A phenylalanine on a loop is the lone aromatic ring of its kind in this largely polar, mostly helical site on a DUF1798 family protein from Evansella. The binder is a nanobody (VHH).

Target sequence: MNSSNERLKIITVKLQKMNKQALKNFEQYALNKTSADFQSEVKPFADEVNELANEWRSLATEFIYQAKPKYIQQTLIDNAHENMQIEAVTCFQGDTKRKRFMERNKSISFLLDGILSTLNEKQY

Starting nanobody: QVQLVESGGGLVQAGGSLRLSCAASGFTFRILRGAWYRQAPGKEREWVAAISGESGSTRYADSVKGRFTISRDNAKNTVYLQMNSLKPEDTAVYYCNVLALLPGRGVGDYWGQGTQVTVSA

Predicted structure:
């Protein structure tokens, strides 16, 4: 695995953890029907997600261009990148609808799992 | 860098209506939450209404429920406040607040400079 692919693997695992944390945030704020303070809670989390997701998108785009995996297209990468940043905010909003949040959260998880599976398949 | 521009304020008689607009100048962003606040002279700023950018779900302060409607136009990146059945106690400076995702920059919290609404008896 080259250094770009190793970095992609590391960042993808970090984003999986961020996605799980977003689910915990959603459950907390939906239960209390409250919204988090932007400066002290939302912004630190959203900024970390944004930094990781931007680097992830760049590396994932390069990876699929070179490896040409059968089931991962650029549109899926772009959708996951956007979804992670939206989720990073909406998980702190107490009026976020559960069905929509869970669909987005599962979509992110599925694609991140797919990236890791594809990276493991392309190691020769 | 991002400027929110409020418009639509002014003087109106009790029972009248106004529509406030809040739009970004300079570039396109995705609104994750829109909100309006107001501050009357000598009083603390109070929350009025909020809208979730994705779902469109709305919430209102009790004092305005049934009279005010918050909405957004995602194509224009604009948040609106339709104010009907205005009362003198609605007199205040109205502030737009937006949580927005800017492509490549992340999420920011933005405020407008305010627009005066004056309701005469």

Every structure and binding verdict here comes from computation, with no experiment behind it. Residues are numbered sequentially along each chain, not by an antibody scheme.

All three binding loops reach the target in the starting model. In CDR1, Arg30 and Leu32 lie along a target helix. In CDR2, Ser52 and Glu54 meet charged target residues. In CDR3, Leu99, Val107 and Asp109 gather around that phenylalanine, target Phe38.

Is V107I with D109I likely to be harmful to binding?

Result: Yes, likely harmful. Binder Val107 rests against target Phe38, Ala46 and Val89, and binder Asp109 also leans on the ring. The mutant cannot be placed reliably on the target. A larger side chain at 107 may crowd this patch, or 109 may need a polar tip.

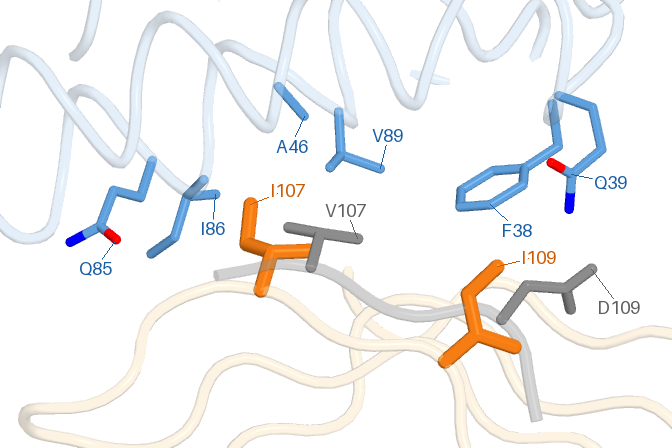
V107I and D109I near target Phe38, Gln39 and Val89, with old side chains gray, new ones orange and target residues blue. Dashes in these pictures mark polar contacts in a single prediction; the text follows the consensus of the predictions, so the two can differ.

Consider L32K with G106N. Does the pair raise, lower or preserve binding?

Result: It lowers predicted binding sharply. Binder Leu32 covers target Ile86 and Val89, while Gly106 in CDR3 grazes target Asn50 and Gln85. No dependable pose emerges. A charge on that hydrophobic patch and a side chain in place of glycine are both plausible costs.

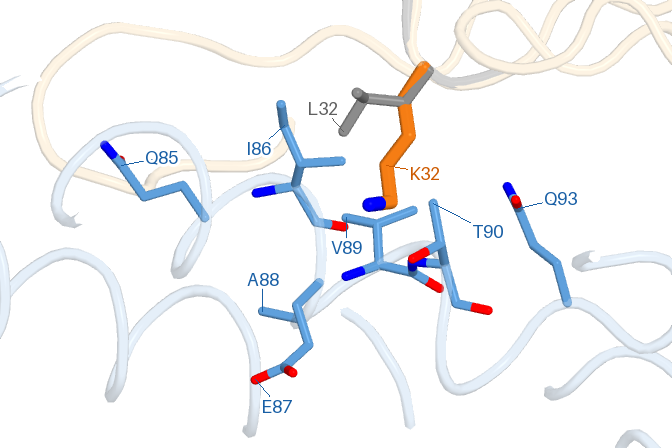
L32K, laid onto the earlier design's pose, beside target Ile86, Val89 and Thr90.

Does the mutant carrying R30S and D109V gain or lose affinity compared with the best design so far?

Result: It is predicted to lose affinity. Binder Arg30 forms a salt bridge with target Glu82 and lies against target Ile86, a reach serine probably lacks. Valine meanwhile replaces the aspartate beside target Phe38. The mutant's placement is uncertain, and neither swap can be blamed alone.

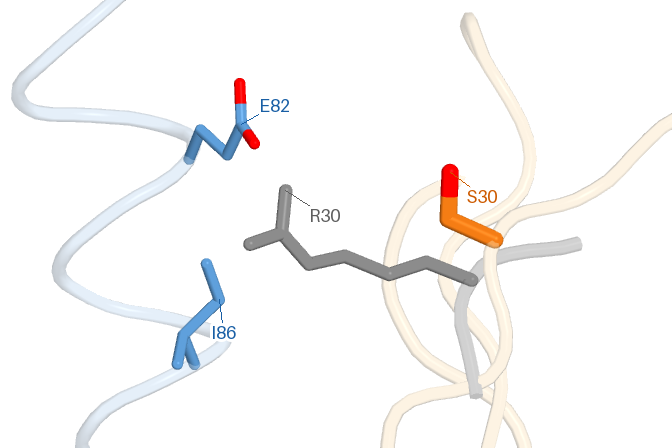
R30S with target Glu82 and Ile86.

What happens to binding if we go with L101I and G106T?

Result: Modelled binding gets much weaker. Binder Leu101 sits against target Gln85, which binder Gly106 also brushes. Both replacements branch close to the backbone and might distort CDR3, although there is no trustworthy pose to show it.

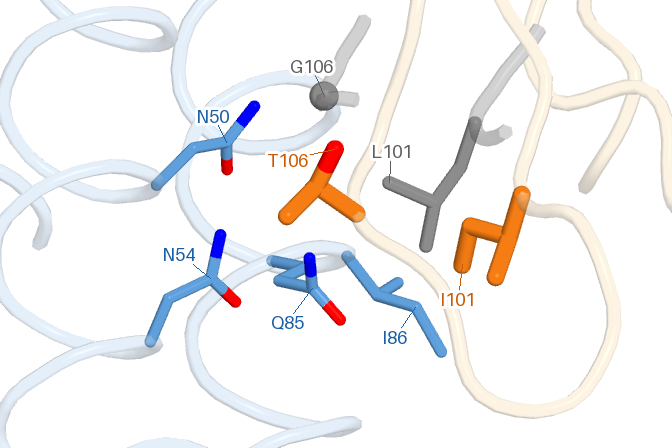
L101I and G106T near target Asn50, Asn54 and Gln85.

Does R33W with G104R leave binding intact?

Result: No, it is expected to impair binding. Binder Arg33 only skims target Gln93, and binder Gly104 only skims target Asn54. The mutant has no convincing placement, and such faint original contacts do little to explain why.

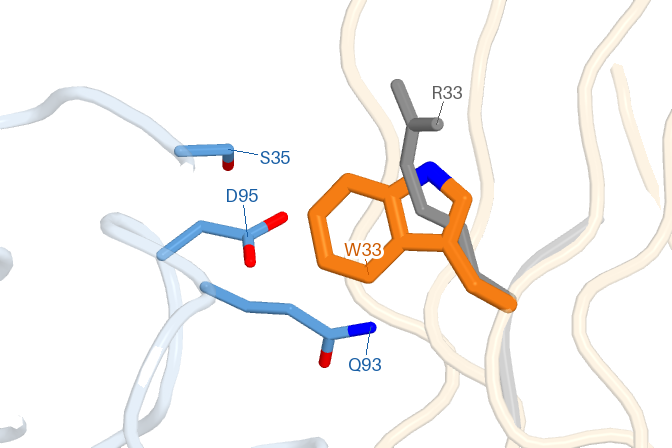
R33W, superimposed on the earlier pose, near target Gln93 and Asp95.

Is binding gained or reduced with E54P and S57Y?

Result: Reduced, by prediction. Binder Glu54 forms salt bridges with target Arg100 and Arg104, plus a backbone hydrogen bond to the former. Binder Ser57 lightly touches target Asp95 and Lys97. The mutant's pose is unresolved. Losing the acid is a likely cost, though the bulky tyrosine may contribute.

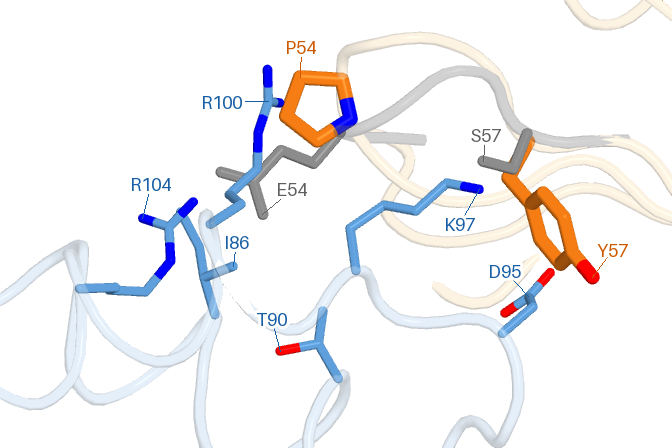
E54P and S57Y, laid onto the earlier pose, near target Asp95, Lys97, Arg100 and Arg104.

Is S52N with V107A likely to harm binding?

Result: No, it is likely beneficial. Binder Ser52 hydrogen-bonds to target Asp95. Asparagine keeps that bond, nestles against the aspartate and also bonds to target Gln93. Binder Ala107 only grazes the target's Phe38, Ala46 and Val89, where valine sits snugly. The gain could reflect the amide's reach, relief of crowding, or both. This mutant replaces the start as the best design so far.

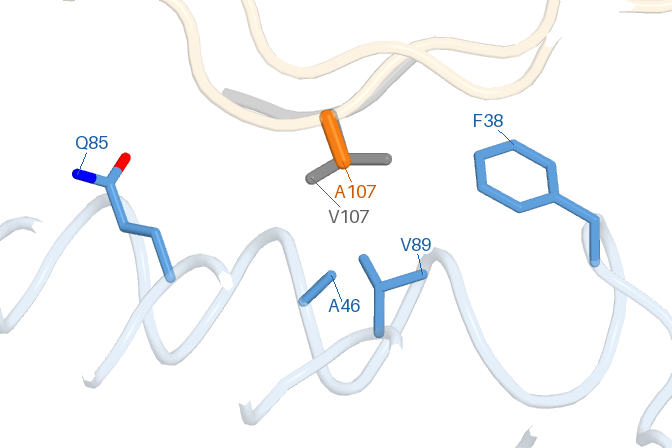
V107A among target Phe38, Ala46 and Val89.

Consider G108L. Does it raise, lower or preserve binding?

Result: It lowers computed binding. Binder Gly108 makes glancing contact with target Phe38, and with leucine the complex has no reliable arrangement. Although leucine often suits an aromatic neighbour, this point in the loop may need glycine's small size or backbone freedom.

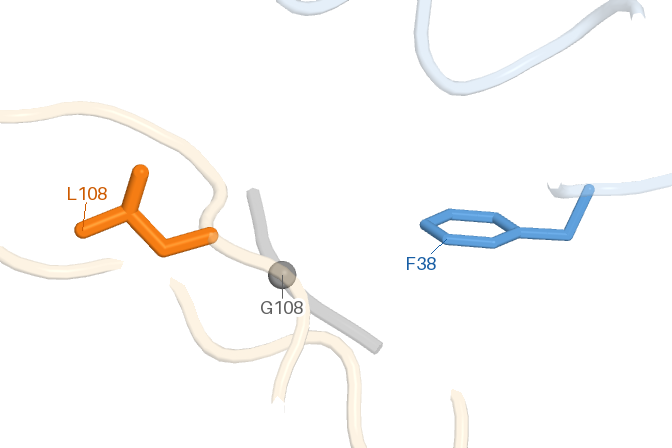
G108L beside target Phe38.

Does the D109N mutant gain or lose affinity?

Result: Neither; predicted affinity is about the same. Binder Asn109 leans on target Phe38 as aspartate does, suggesting that the negative charge is dispensable for this contact. Binder Asn52 loses its hydrogen bond to target Gln93. The swap is not kept.

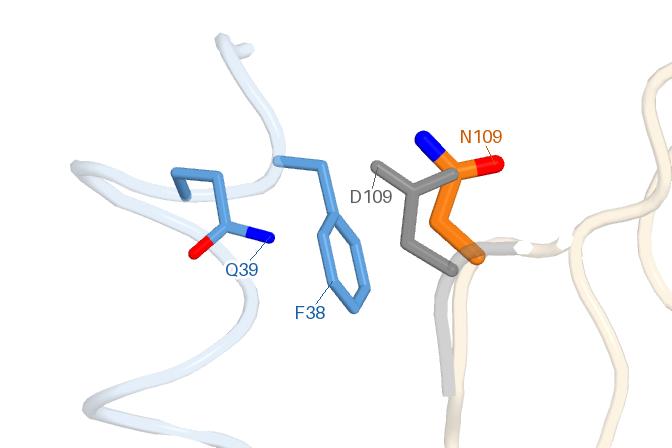
D109N with target Phe38 and Gln39.

What happens to binding if we go with D109E?

Result: It improves in the model. Binder Glu109 stays against target Phe38 and adds a hydrogen bond to target Gln39, while binder Ser55 gains one to the backbone of target Asp95. Since asparagine changes little, glutamate's extra length is a likelier explanation than charge. The swap is carried forward.

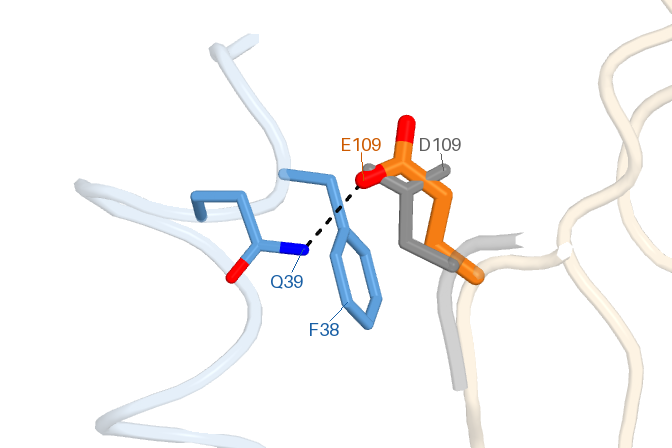
D109E with target Phe38 and Gln39.

Does R30I with L101V leave binding intact?

Result: Yes, and it is predicted to improve it. Binder Ile30 gives up the salt bridge but fits against target Glu82 and Ile86, and a positive charge near target Arg104 disappears, perhaps easing repulsion. Binder Val101 keeps the contact with target Gln85.

Elsewhere, binder Leu32 reaches target Thr90, and binder Gly104 gains backbone hydrogen bonds to target Asn54 and Gln85. CDR2 loses the bond from Asn52 to target Gln93, along with the Ser55 bond and Ser57 contact to target Asp95. Both swaps are kept, their separate effects unknown.

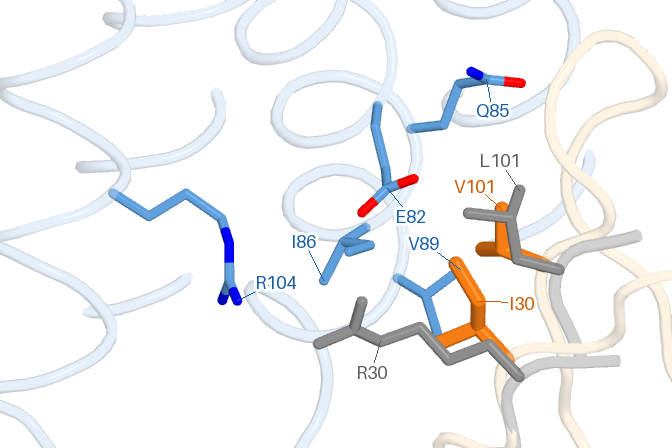
R30I and L101V near target Glu82, Gln85, Ile86 and Arg104.

Is binding gained or reduced with L32I and L99I?

Result: Gained, as computed. Binder Ile32 holds target Val89 and Thr90 but leaves Ile86, and binder Ile99 remains on target Phe38. Binder Glu54 recovers a salt bridge with target Arg100, while backbone hydrogen bonds from binder Arg105 to target Asn50 and from binder Gly106 to target Gln85 disappear. This mixed exchange does not clearly explain the gain. Both swaps join the best design so far.

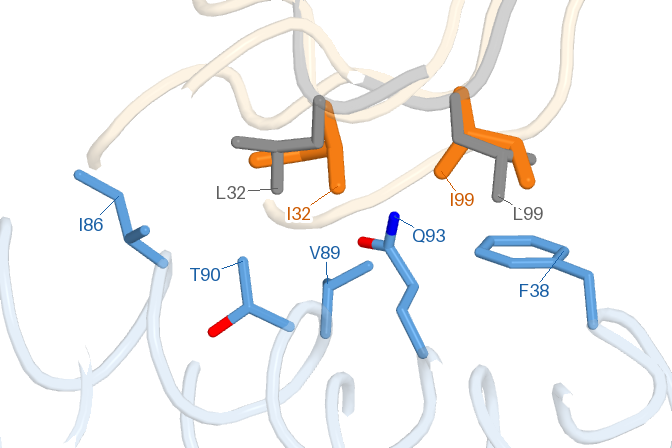
L32I and L99I near target Phe38, Val89 and Thr90.

Is G106T with A107V likely to be harmful to binding?

Result: Yes, it is predicted to be very harmful. Binder Gly106 now makes a backbone hydrogen bond to target Asn50, and binder Ala107 has settled against target Phe38. Enlarging both leaves no credible pose, perhaps because the loop runs too close to the target for branched side chains.

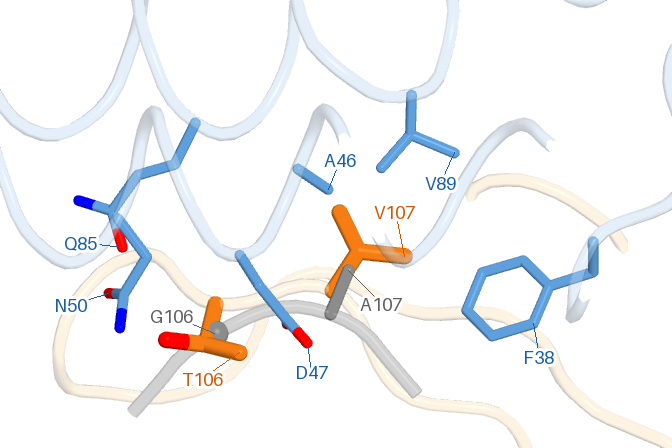
G106T and A107V, laid onto the earlier pose, near target Phe38, Ala46 and Asn50.

Consider S55W with A107K. Does the pair raise, lower or preserve binding?

Result: It greatly lowers expected binding. Binder Ser55 lies against target Lys97, and binder Ala107 against target Phe38. The mutant cannot be positioned with confidence. Tryptophan may be too bulky, and lysine would bring a long, charged chain to a small hydrophobic spot.

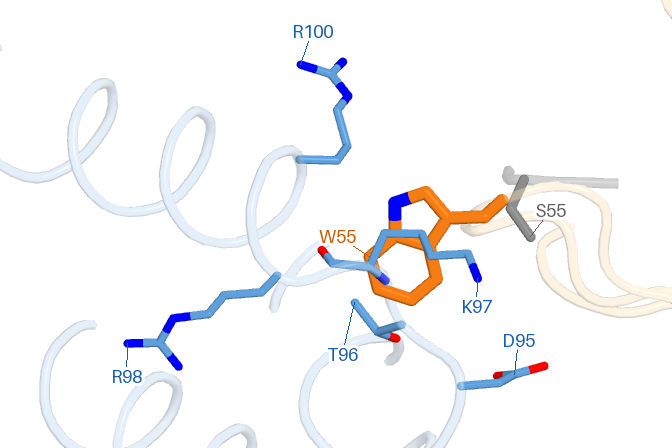
S55W, superimposed on the earlier pose, near target Asp95, Lys97 and Arg100.

Does the mutant carrying N52A and P103G gain or lose affinity?

Result: It loses modelled affinity. Binder Ala52 has no lasting contact where asparagine bonds to target Asp95. Binder Pro103 rests on target Glu82, whereas glycine merely brushes target Gln85 and may loosen the loop. Binder Ser55 also leaves target Lys97. A new salt bridge from binder Arg59 to target Asp95 and contact between binder Ile32 and target Ile86 apparently fail to compensate.

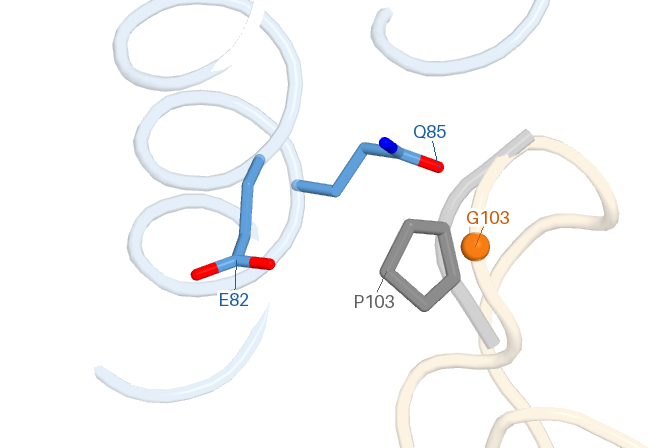
P103G with target Glu82 and Gln85.

What happens to binding if we go with G104P and G108R?

Result: Predicted binding gets weaker. Backbone hydrogen bonds at binder position 104 shift from target Asn54 and Gln85 to Asn50 and Asn54, and binder Pro103 comes off target Glu82. Binder Arg108, replacing a glycine that grazes target Phe38, sits near target Lys43, where like charges may repel. Binder Glu109 regains its bond to target Gln39, evidently not enough to offset these changes.

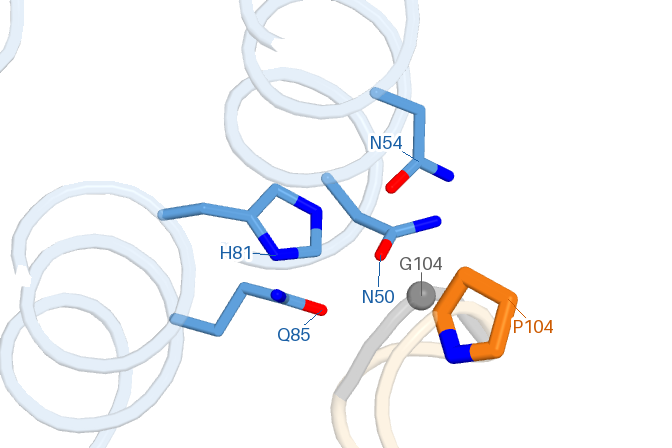
G104P near target Asn50, Asn54 and Gln85.

Does N52Q leave binding intact?

Result: Yes, computed binding is essentially untouched. Like asparagine, binder Gln52 hydrogen-bonds to target Asp95 and rests against it, so either amide seems to serve. Binder Arg59 adds a salt bridge to the same aspartate without a clear net benefit. Asparagine stays.

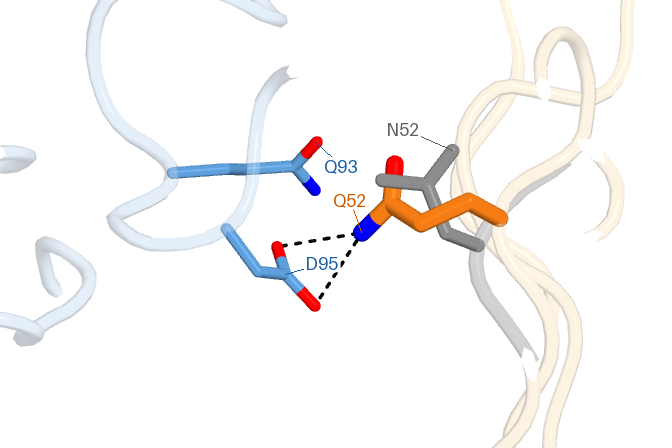
N52Q with target Gln93 and Asp95.

The best design overall carries R30I, L32I, S52N, L99I, L101V, V107A and D109E. It is predicted to bind far better than the start, and its interface is modelled with confidence.

Final nanobody: QVQLVESGGGLVQAGGSLRLSCAASGFTFIIIRGAWYRQAPGKEREWVAAINGESGSTRYADSVKGRFTISRDNAKNTVYLQMNSLKPEDTAVYYCNVIAVLPGRGAGEYWGQGTQVTVSA

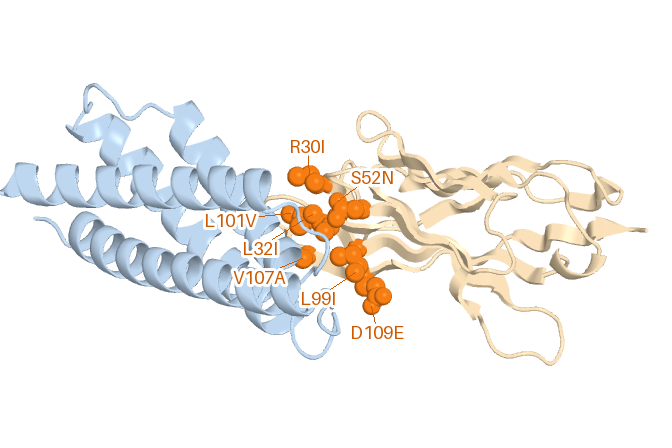
The final complex, with the target pale blue, the binder pale orange and side chains that differ from the start as orange spheres.

What does this target want from a binder?

The predictions favor compact hydrophobic side chains along the target helix from Glu82 to Thr90, supplied by binder Ile30, Ile32 and Val101. Around target Phe38 they favor binder Ile99, a small Ala107 and the longer acid Glu109, the only retained swap whose benefit is seen in isolation.

In CDR2, they favor an amide at 52 facing target Asp95, an acid at 54 facing target Arg100 and Arg104, and a small Ser55 against target Lys97. In CDR3, they favor keeping Pro103 against target Glu82, along with Gly104 and Gly106, whose backbones bond to the target's Asn50, Asn54 and Gln85.

The models disfavor bulk at the CDR3 glycines: every mutant altering 104, 106 or 108 fares worse, and those altering 106 far worse, though only 108 is tested alone. On the weaker evidence of paired swaps, they also argue against lysine at binder positions 32 and 107, and against positive charge near target Lys43 or Arg104.